The target is the co-chaperonin GroES, from bacteria, and the binder is an antibody Fv with a heavy and a light chain.

Target: MKVRPLGSRLLIKPITEEKRTEGGIVLPDTAKEKPMKAEVIAVGNIEDSDIEINVGDKVIFSKYSGTEIKIEDEDYIIIDLDDILAKIED
Starting binder: VH: QVQLVESGPALVKPTQTLTLTCSFSGFSLSDDTPEDSWIRQPPGKALEWLALIKENGRKFYSSSLKTRLTISKDTSKSQVVLTMTNMDPVDTATYYCARLYRSESEGGRLGQLWGRGTLVTVSS VL: QPVLTQPPSASGTPGQRVTISCSGSSSNFKDSRVSWYQQVPGTAPKLLIYGSDKRASGVPDRFSGSKSATSASLAISGLQSEDEADYYCAALILGPDSSRVFGGGTKLTVL

Predicted structure:
Amino acid sequence: MKVRPLGSRLLIKPITEEKRTEGGIVLPDTAKEKPMKAEVIAVGNIEDSDIEINVGDKVIFSKYSGTEIKIEDEDYIIIDLDDILAKIED
Amino acid sequence: QVQLVESGPALVKPTQTLTLTCSFSGFSLSDDTPEDSWIRQPPGKALEWLALIKENGRKFYSSSLKTRLTISKDTSKSQVVLTMTNMDPVDTATYYCARLYRSESEGGRLGQLWGRGTLVTVSS
Amino acid sequence: QPVLTQPPSASGTPGQRVTISCSGSSSNFKDSRVSWYQQVPGTAPKLLIYGSDKRASGVPDRFSGSKSATSASLAISGLQSEDEADYYCAALILGPDSSRVFGGGTKLTVL
Repeated sequence: MKVRPLGSRLLIKPITEEKRTEGGIVLPDTAKEKPMKAEVIAVGNIEDSDIEINVGDKVIFSKYSGTEIKIEDEDYIIIDLDDILAKIED
Repeated sequence: QVQLVESGPALVKPTQTLTLTCSFSGFSLSDDTPEDSWIRQPPGKALEWLALIKENGRKFYSSSLKTRLTISKDTSKSQVVLTMTNMDPVDTATYYCARLYRSESEGGRLGQLWGRGTLVTVSS
Repeated sequence: QPVLTQPPSASGTPGQRVTISCSGSSSNFKDSRVSWYQQVPGTAPKLLIYGSDKRASGVPDRFSGSKSATSASLAISGLQSEDEADYYCAALILGPDSSRVFGGGTKLTVL
């Protein structure tokens, strides 16, 4: 199943990093902060926007933004372009 | 006939709060108007963006002035309001409002209408 | 250090092609799309170009825009006396505190 965002929205996939204590212990999910990094999977109608964002870009997004969805057992977010704070460069 | 008009005081004393109102006329509810903005221009100087409000209600502010600015929109009155606190003589400028719109006759091409501007002088 | 740098002036003769540059100092300028504004002295600005290369409603096709990673350009072909004005570029620059900025402006003189 493929999802195409409508309007000035993006489909992003969070890049989740496990939190570790100093001893390398993986913290439980209830202690995790929400991911702020993601990969752009699909783009909506953003050709007129002030920022150029392409599929495959890595982005930093606004905390607690967008709508979480699950597609074929994978977690994604549909988010407005205005909630993208930065692009991550290699 | 579409029109934007800025209104507010022409003279403000230092430390006072400025309130500017942009009144829109000639737009219908079916018009696609994605964004309303405030921009200022000190005499003889460059344009400076202040704030915008999007059709979905999202608000954005100049990073250097954001603690002093508030933008709001009252759709029932066809008005967008800018409030700027703690005015200083360096804030003397012509203040403009502008509305971004999509032209249906040009295939959704963007256009922008500007008010004529209002000069605000900040002086003791 | 201006975020967007434009030459303070440019000139041309009627019928010629003139370009006005806009350089971004931030590495994030590569991700921006640029808009261009015309301001005839004593009047409000007018949107000419949005999305780096798209003409706004009512703008003649002799105005065009382009962009690279570090620079944007406004081109005016078939220069006319009424094109004498100030020209501003503008962009949204992403960062820790994203900012919408104008360039310093370019005064175009038609000789």

Every structure and every verdict on binding here comes out of a computation, and none of it has been measured at the bench. Residues are numbered sequentially along each chain as shown, not by an antibody scheme.

### Mutant 1: light L94→N

Within the binder, the light L94→N change sharply decreases its predicted affinity for the target. L94 sits in CDR-L3, where its side chain rests against target I51 and A86. With N94 the model gives no trustworthy placement, so there are no new contacts to read. A likely reason is that a small polar side chain is a poor substitute for leucine against two nonpolar residues. The working design keeps L94.

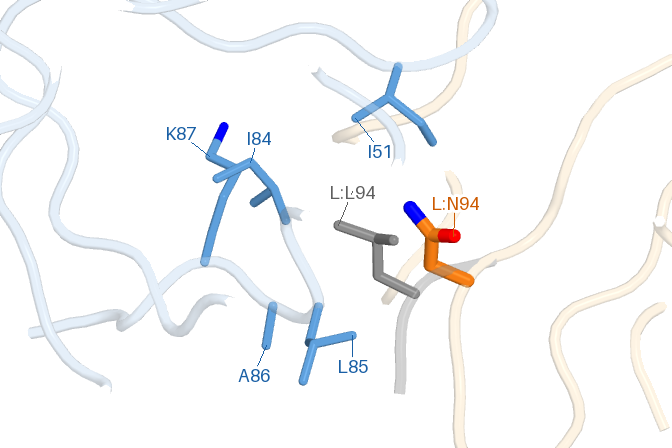
Close-up of light L94→N, with the old side chain in gray, the new one in orange and target residues I51, I84, L85, A86 and K87 in blue. In every panel, a dashed line is a polar contact in that particular model; some don't hold up in repeat predictions, and the text doesn't count them.

### Mutant 2: heavy R102→K

In silico, the heavy R102→K variant's affinity is on par with the working design. R102, in CDR-H3, forms a salt bridge with target D48. K102 has no lasting contact with the target, and light L94 also loses its touch on target A86. On contacts alone one might expect a drop, so they don't explain the tie. Lysine does keep the positive charge near an acidic residue, which may help. The replacement is not carried forward.

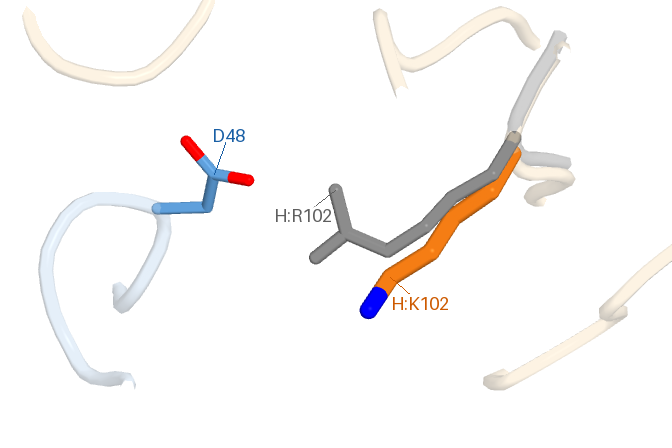
Close-up of heavy R102→K, with the old side chain in gray, the new one in orange and target residue D48 in blue.

### Mutant 3: heavy R58→K

Predicted binding with heavy R58→K holds. R58 is in CDR-H2 and makes a salt bridge with target D83. K58 makes the same salt bridge and also lies against target D82. Swapping one positive side chain for another probably preserves what matters here, and the extra contact brings no visible gain. R58 stays in the working design.

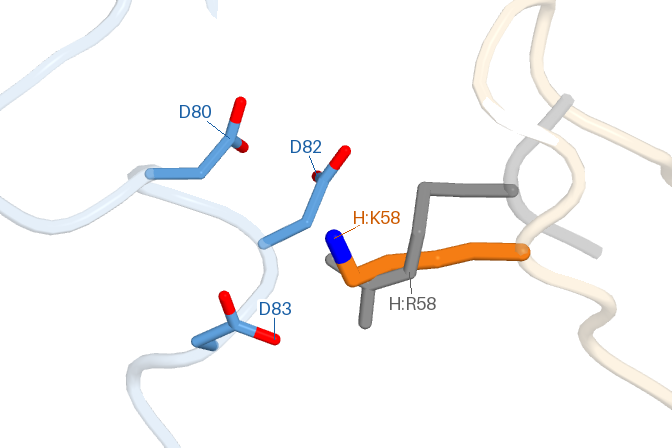
Close-up of heavy R58→K, with the old side chain in gray, the new one in orange and target residues D80, D82 and D83 in blue.

### Mutant 4: light R33→L

Light R33→L leaves the predicted hold of the binder on the target, versus the working design, much looser. R33, in CDR-L1, is the busiest residue in the interface. Its side chain hydrogen-bonds to S49 and to the backbone of I46, E47 and S49, and lies along E47, D50 and E52, all on the target. Its own backbone also bonds to the backbone of D50. L33 has no reliable modelled placement. Leucine can't form those side-chain hydrogen bonds and carries no charge to suit the acidic surroundings, which probably accounts for the loss. R33 stays.

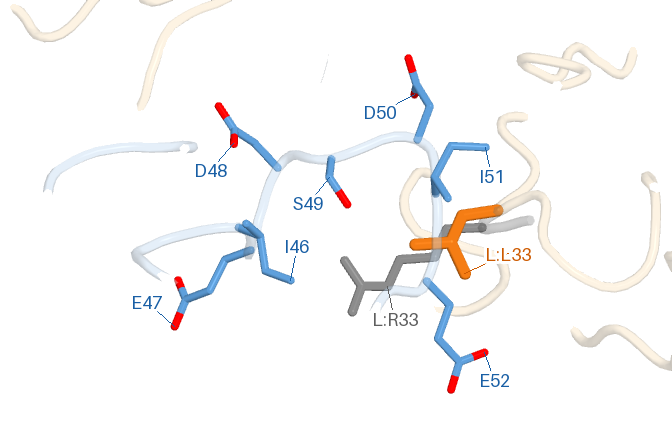
Close-up of light R33→L, with the old side chain in gray, the new one in orange and target residues I46, E47, D48, S49, D50, I51 and E52 in blue.

### Mutant 5: heavy R102→N

Heavy R102→N, when placed in the working design, unfavorably shifts predicted binding to the target. This is the CDR-H3 position from mutant 2, where R102 pairs with target D48. N102 makes no lasting contact, just like K102, yet it does worse. The difference that stands out is charge: asparagine is neutral, so it probably gives up the attraction to D48 that lysine could still offer at a distance. R102 remains.

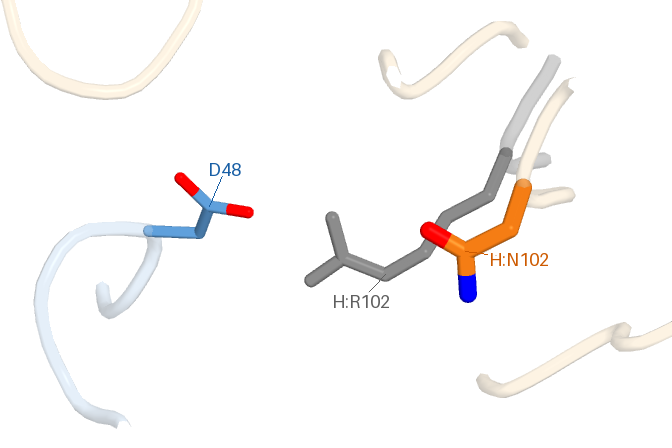
Close-up of heavy R102→N, with the old side chain in gray, the new one in orange and target residue D48 in blue.

### Mutant 6: heavy N56→I

Within the binder, the heavy N56→I change decreases its predicted affinity for the target. N56, in CDR-H2, has no lasting contact in the working design, while I56 lies against target R9. Other contacts appear too: heavy K54 hydrogen-bonds to target S8, heavy L110 touches target D48, and the backbones of light G95 and target L85 bond. Against that, light R33 loses its hydrogen bond to the backbone of target S49. This tally doesn't explain the decline; more contacts do not always mean a better prediction. N56 stays.

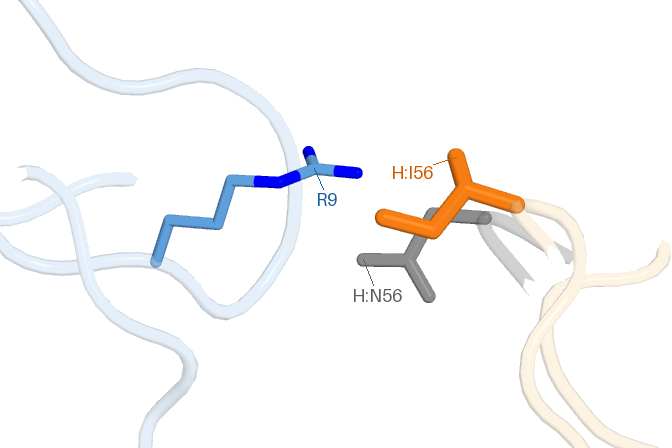
Close-up of heavy N56→I, the old binder laid onto the new pose, with the old side chain in gray, the new one in orange and target residue R9 in blue.

### Mutant 7: light D31→R

In silico, the light D31→R variant's affinity declines relative to the working design. D31, in CDR-L1, makes a salt bridge with target K87 and sits near the like-charged target E89. R31 reverses the picture: it pairs with target E89 and D57 but now has its like charge close to K87. The backbone hydrogen bond to target E52 survives, while light L94 loses contact with target A86. Losing the K87 pair and putting positive beside positive probably costs more than the new pairs return. D31 is kept.

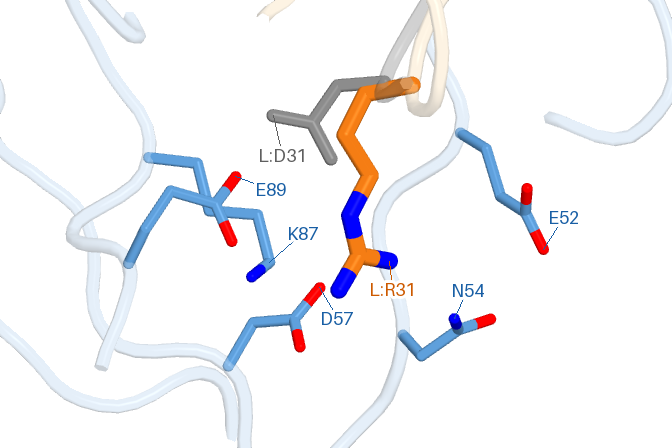
Close-up of light D31→R, with the old side chain in gray, the new one in orange and target residues E52, N54, D57, K87 and E89 in blue.

### Mutant 8: light R33→Y

Predicted binding with light R33→Y worsens badly. The arginine in CDR-L1 brings the same dense set of hydrogen bonds and contacts to target residues 46 to 52 described for mutant 4. Y33 has no reliable modelled placement. Tyrosine is polar and can hydrogen-bond, but it is neutral and bulky in a different way, so it probably can't stand in for arginine in this acidic stretch. R33 stays.

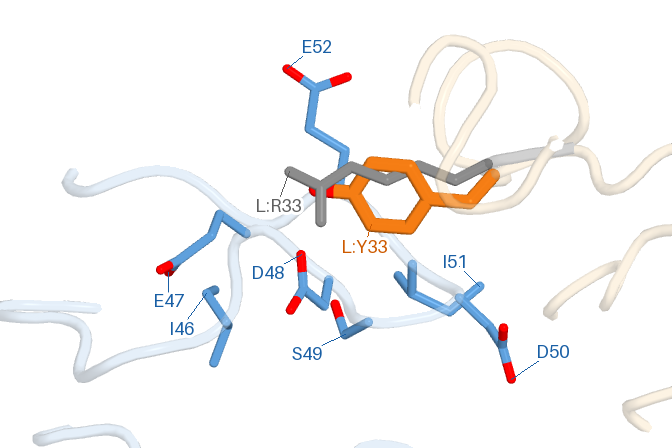
Close-up of light R33→Y, the variant laid onto the earlier design's pose, with the old side chain in gray, the new one in orange and target residues I46, E47, D48, S49, D50, I51 and E52 in blue.

### Mutant 9: light L92→R

Light L92→R leaves the predicted hold of the binder on the target, versus the working design, tighter. L92, in CDR-L3, only lies against target D50 and I51. R92 keeps both contacts, reaches D82, forms salt bridges with D50 and D82, and hydrogen-bonds to the backbone of L81, D82 and I84. Light R100 also gains a salt bridge with D82, and the light G95 backbone bonds to that of L85. A long positive side chain between two aspartates is the likely reason. R92 joins the working design.

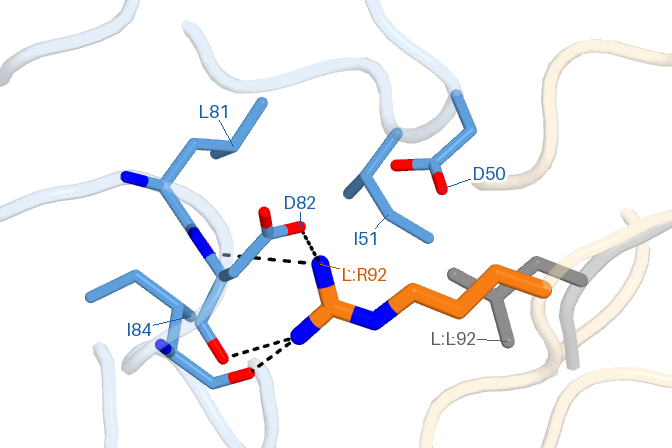
Close-up of light L92→R, with the old side chain in gray, the new one in orange and target residues D50, I51, L81, D82 and I84 in blue.

### Mutant 10: light R33→L, now alongside R92

Light R33→L, when placed in the working design, unfavorably shifts predicted binding to the target. This time L33 has a readable placement: it keeps the backbone bond to target D50 and lies against D50, I51 and E52. The arginine's side-chain hydrogen bonds to I46, E47 and S49 are gone. Light K54 picks up a bond to the backbone of E47, but that evidently doesn't make up for them. R33 stays.

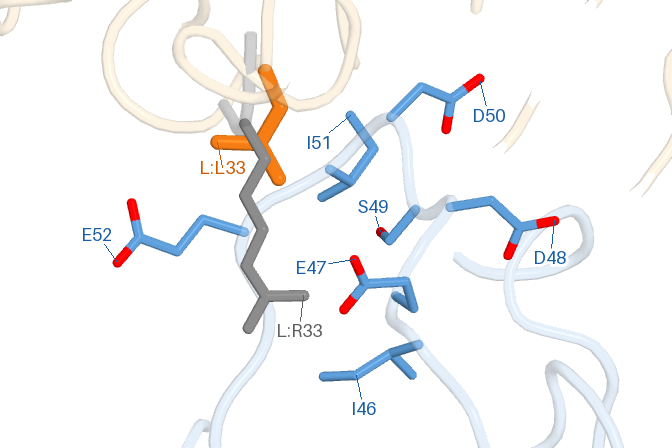
Close-up of light R33→L, with the old side chain in gray, the new one in orange and target residues I46, E47, D48, S49, D50, I51 and E52 in blue.

### Mutant 11: heavy L100→M

Within the binder, the heavy L100→M change does not alter its predicted affinity for the target. Position 100 is in CDR-H3 but has no lasting target contact with either side chain. Both are nonpolar and of similar size, so little change is unsurprising. L100 stays.

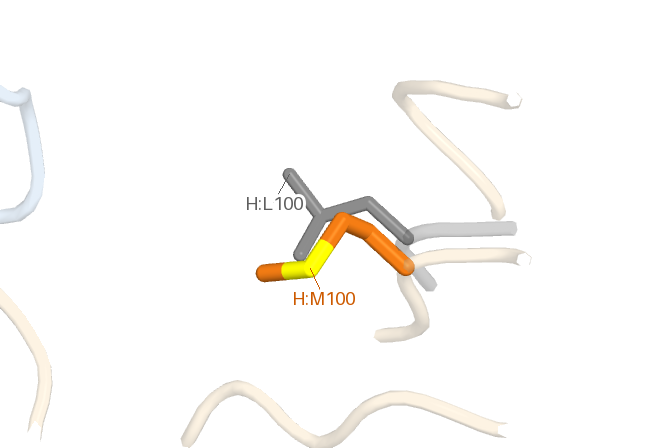
Close-up of heavy L100→M, with the old side chain in gray and the new one in orange, and no target residue close enough to be drawn.

### Mutant 12: light R92→I

In silico, the light R92→I variant's affinity declines steeply relative to the working design. I92 still lies against target D50 and I51, much as L92 did, but the salt bridges to D50 and D82 and the bonds to the backbone of L81, D82 and I84 vanish. Light R100 loses its D82 salt bridge and light G95 its bond to L85. Isoleucine has neither charge nor hydrogen-bonding groups in its side chain, which likely explains the fall. R92 stays.

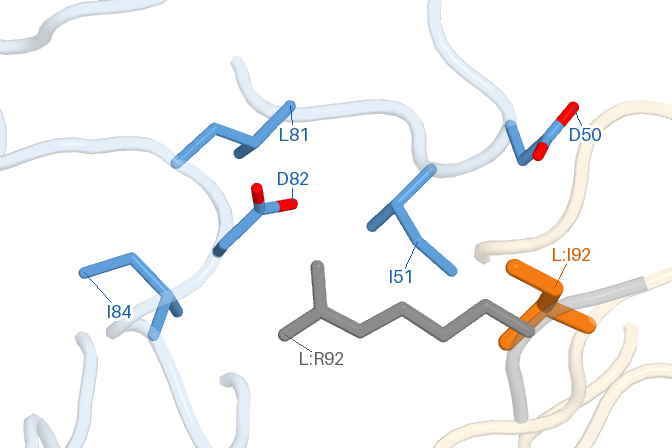
Close-up of light R92→I, with the old side chain in gray, the new one in orange and target residues D50, I51, L81, D82 and I84 in blue.

### Mutant 13: heavy P34→L

Predicted binding with heavy P34→L holds. P34 is in CDR-H1, and neither proline nor leucine there has a lasting contact with the target. That fits a neutral result. P34 stays.

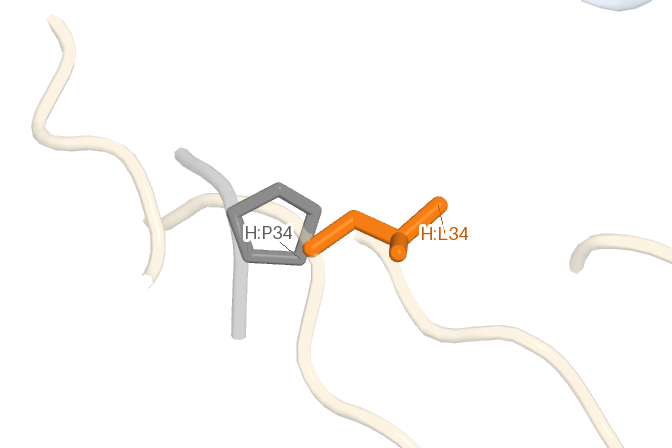
Close-up of heavy P34→L, with the old side chain in gray and the new one in orange, and no target residue close enough to be drawn.

### Mutant 14: heavy F60→S

Heavy F60→S leaves the predicted hold of the binder on the target, versus the working design, tighter. F60, in CDR-H2, rests against target D82; S60 hydrogen-bonds to it instead. A small polar side chain probably suits a charged aspartate better than an aromatic ring. Around it, heavy K54 gains a bond to S8 and heavy L110 touches D48, while light R92 loses its salt bridge with D50 but keeps the one with D82. S60 joins the working design.

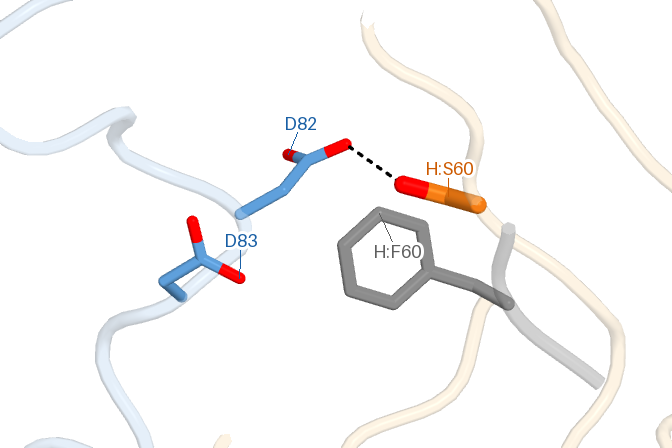
Close-up of heavy F60→S, with the old side chain in gray, the new one in orange and target residues D82 and D83 in blue.

### Mutant 15: heavy R58→K, now alongside R92 and S60

Heavy R58→K, when placed in the working design, favorably shifts predicted binding to the target. R58 touches target D80 and pairs with D83. K58 keeps both and adds contact with D82, while heavy N56 gains a hydrogen bond to D80. The same replacement was neutral in mutant 3, so its benefit seems to depend on the changed surroundings, though nothing here shows which change matters. K58 joins the working design.

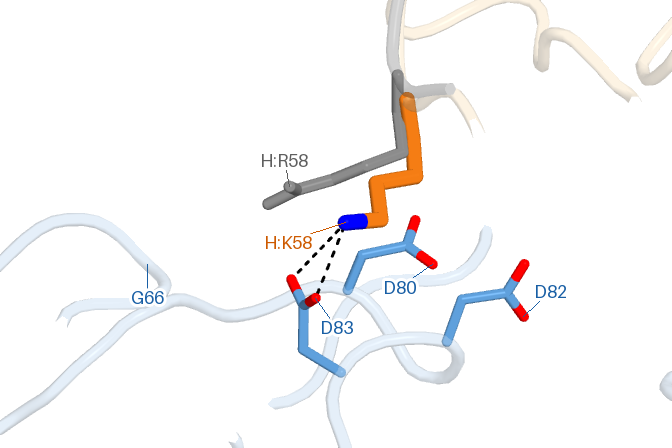
Close-up of heavy R58→K, with the old side chain in gray, the new one in orange and target residues G66, D80, D82 and D83 in blue.

### Mutant 16: light S52→N

Within the binder, the light S52→N change does not alter its predicted affinity for the target. S52 is in CDR-L2, and neither serine nor asparagine has a lasting target contact. One small, neutral polar residue replaces another, away from the interface. S52 stays.

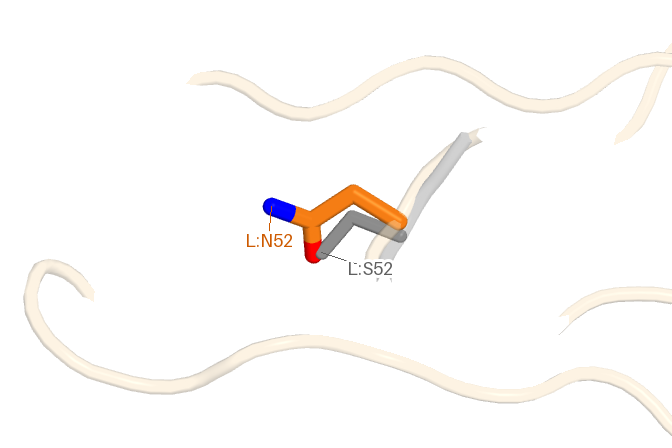
Close-up of light S52→N, with the old side chain in gray and the new one in orange, and no target residue close enough to be drawn.

### Where it ends up

The overall best is the design from mutant 15, carrying light L92→R, heavy F60→S and heavy R58→K. Its predicted binding is far better than the starting design's.

Final binder: VH: QVQLVESGPALVKPTQTLTLTCSFSGFSLSDDTPEDSWIRQPPGKALEWLALIKENGKKSYSSSLKTRLTISKDTSKSQVVLTMTNMDPVDTATYYCARLYRSESEGGRLGQLWGRGTLVTVSS VL: QPVLTQPPSASGTPGQRVTISCSGSSSNFKDSRVSWYQQVPGTAPKLLIYGSDKRASGVPDRFSGSKSATSASLAISGLQSEDEADYYCAARILGPDSSRVFGGGTKLTVL

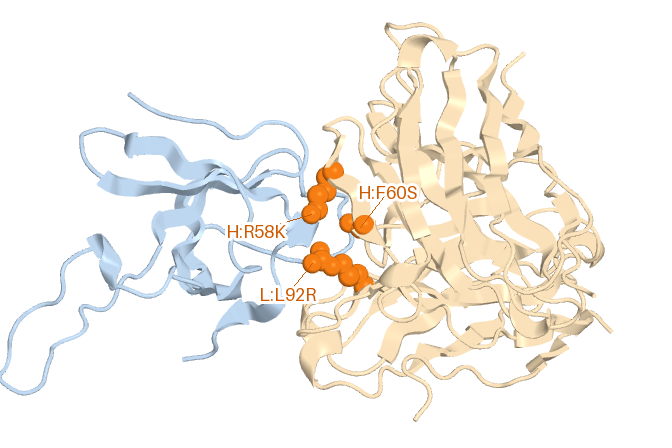
The whole final complex, with the target in pale blue, the binder in pale orange and the side chains that differ from the start as orange spheres.

### What this target wants from a binder

The surface offered here is largely acidic, and the predictions favor meeting it with well-placed positive charge. Light 33 and light 92 carry the most weight among the positions tested. Both favor arginine: leucine and tyrosine fail at 33, and leucine and isoleucine both trail arginine at 92. Heavy 102 favors a positive charge facing D48, with lysine matching arginine and asparagine falling behind. Heavy 58 accepts either arginine or lysine opposite D83, with lysine ahead only once R92 and S60 are in place.

Charge has to match locally, though. Light 31 sits by K87, and the predictions favor the negative aspartate there over arginine. Light 94 faces I51 and A86 and favors leucine over polar asparagine. Heavy 60, beside D82, favors small, polar serine over phenylalanine. At heavy 56, asparagine is favored over isoleucine, for reasons the contacts leave open.

So the things to avoid are neutral side chains in place of the key arginines, positive charge next to K87, and a polar swap in the nonpolar patch at light 94. Heavy 34, heavy 100 and light 52 touch nothing, and the one replacement tried at each changes little. Heavy K54, light K30 and light R100 also pair with acidic target residues in the final model, but they were never varied, so their importance is untested.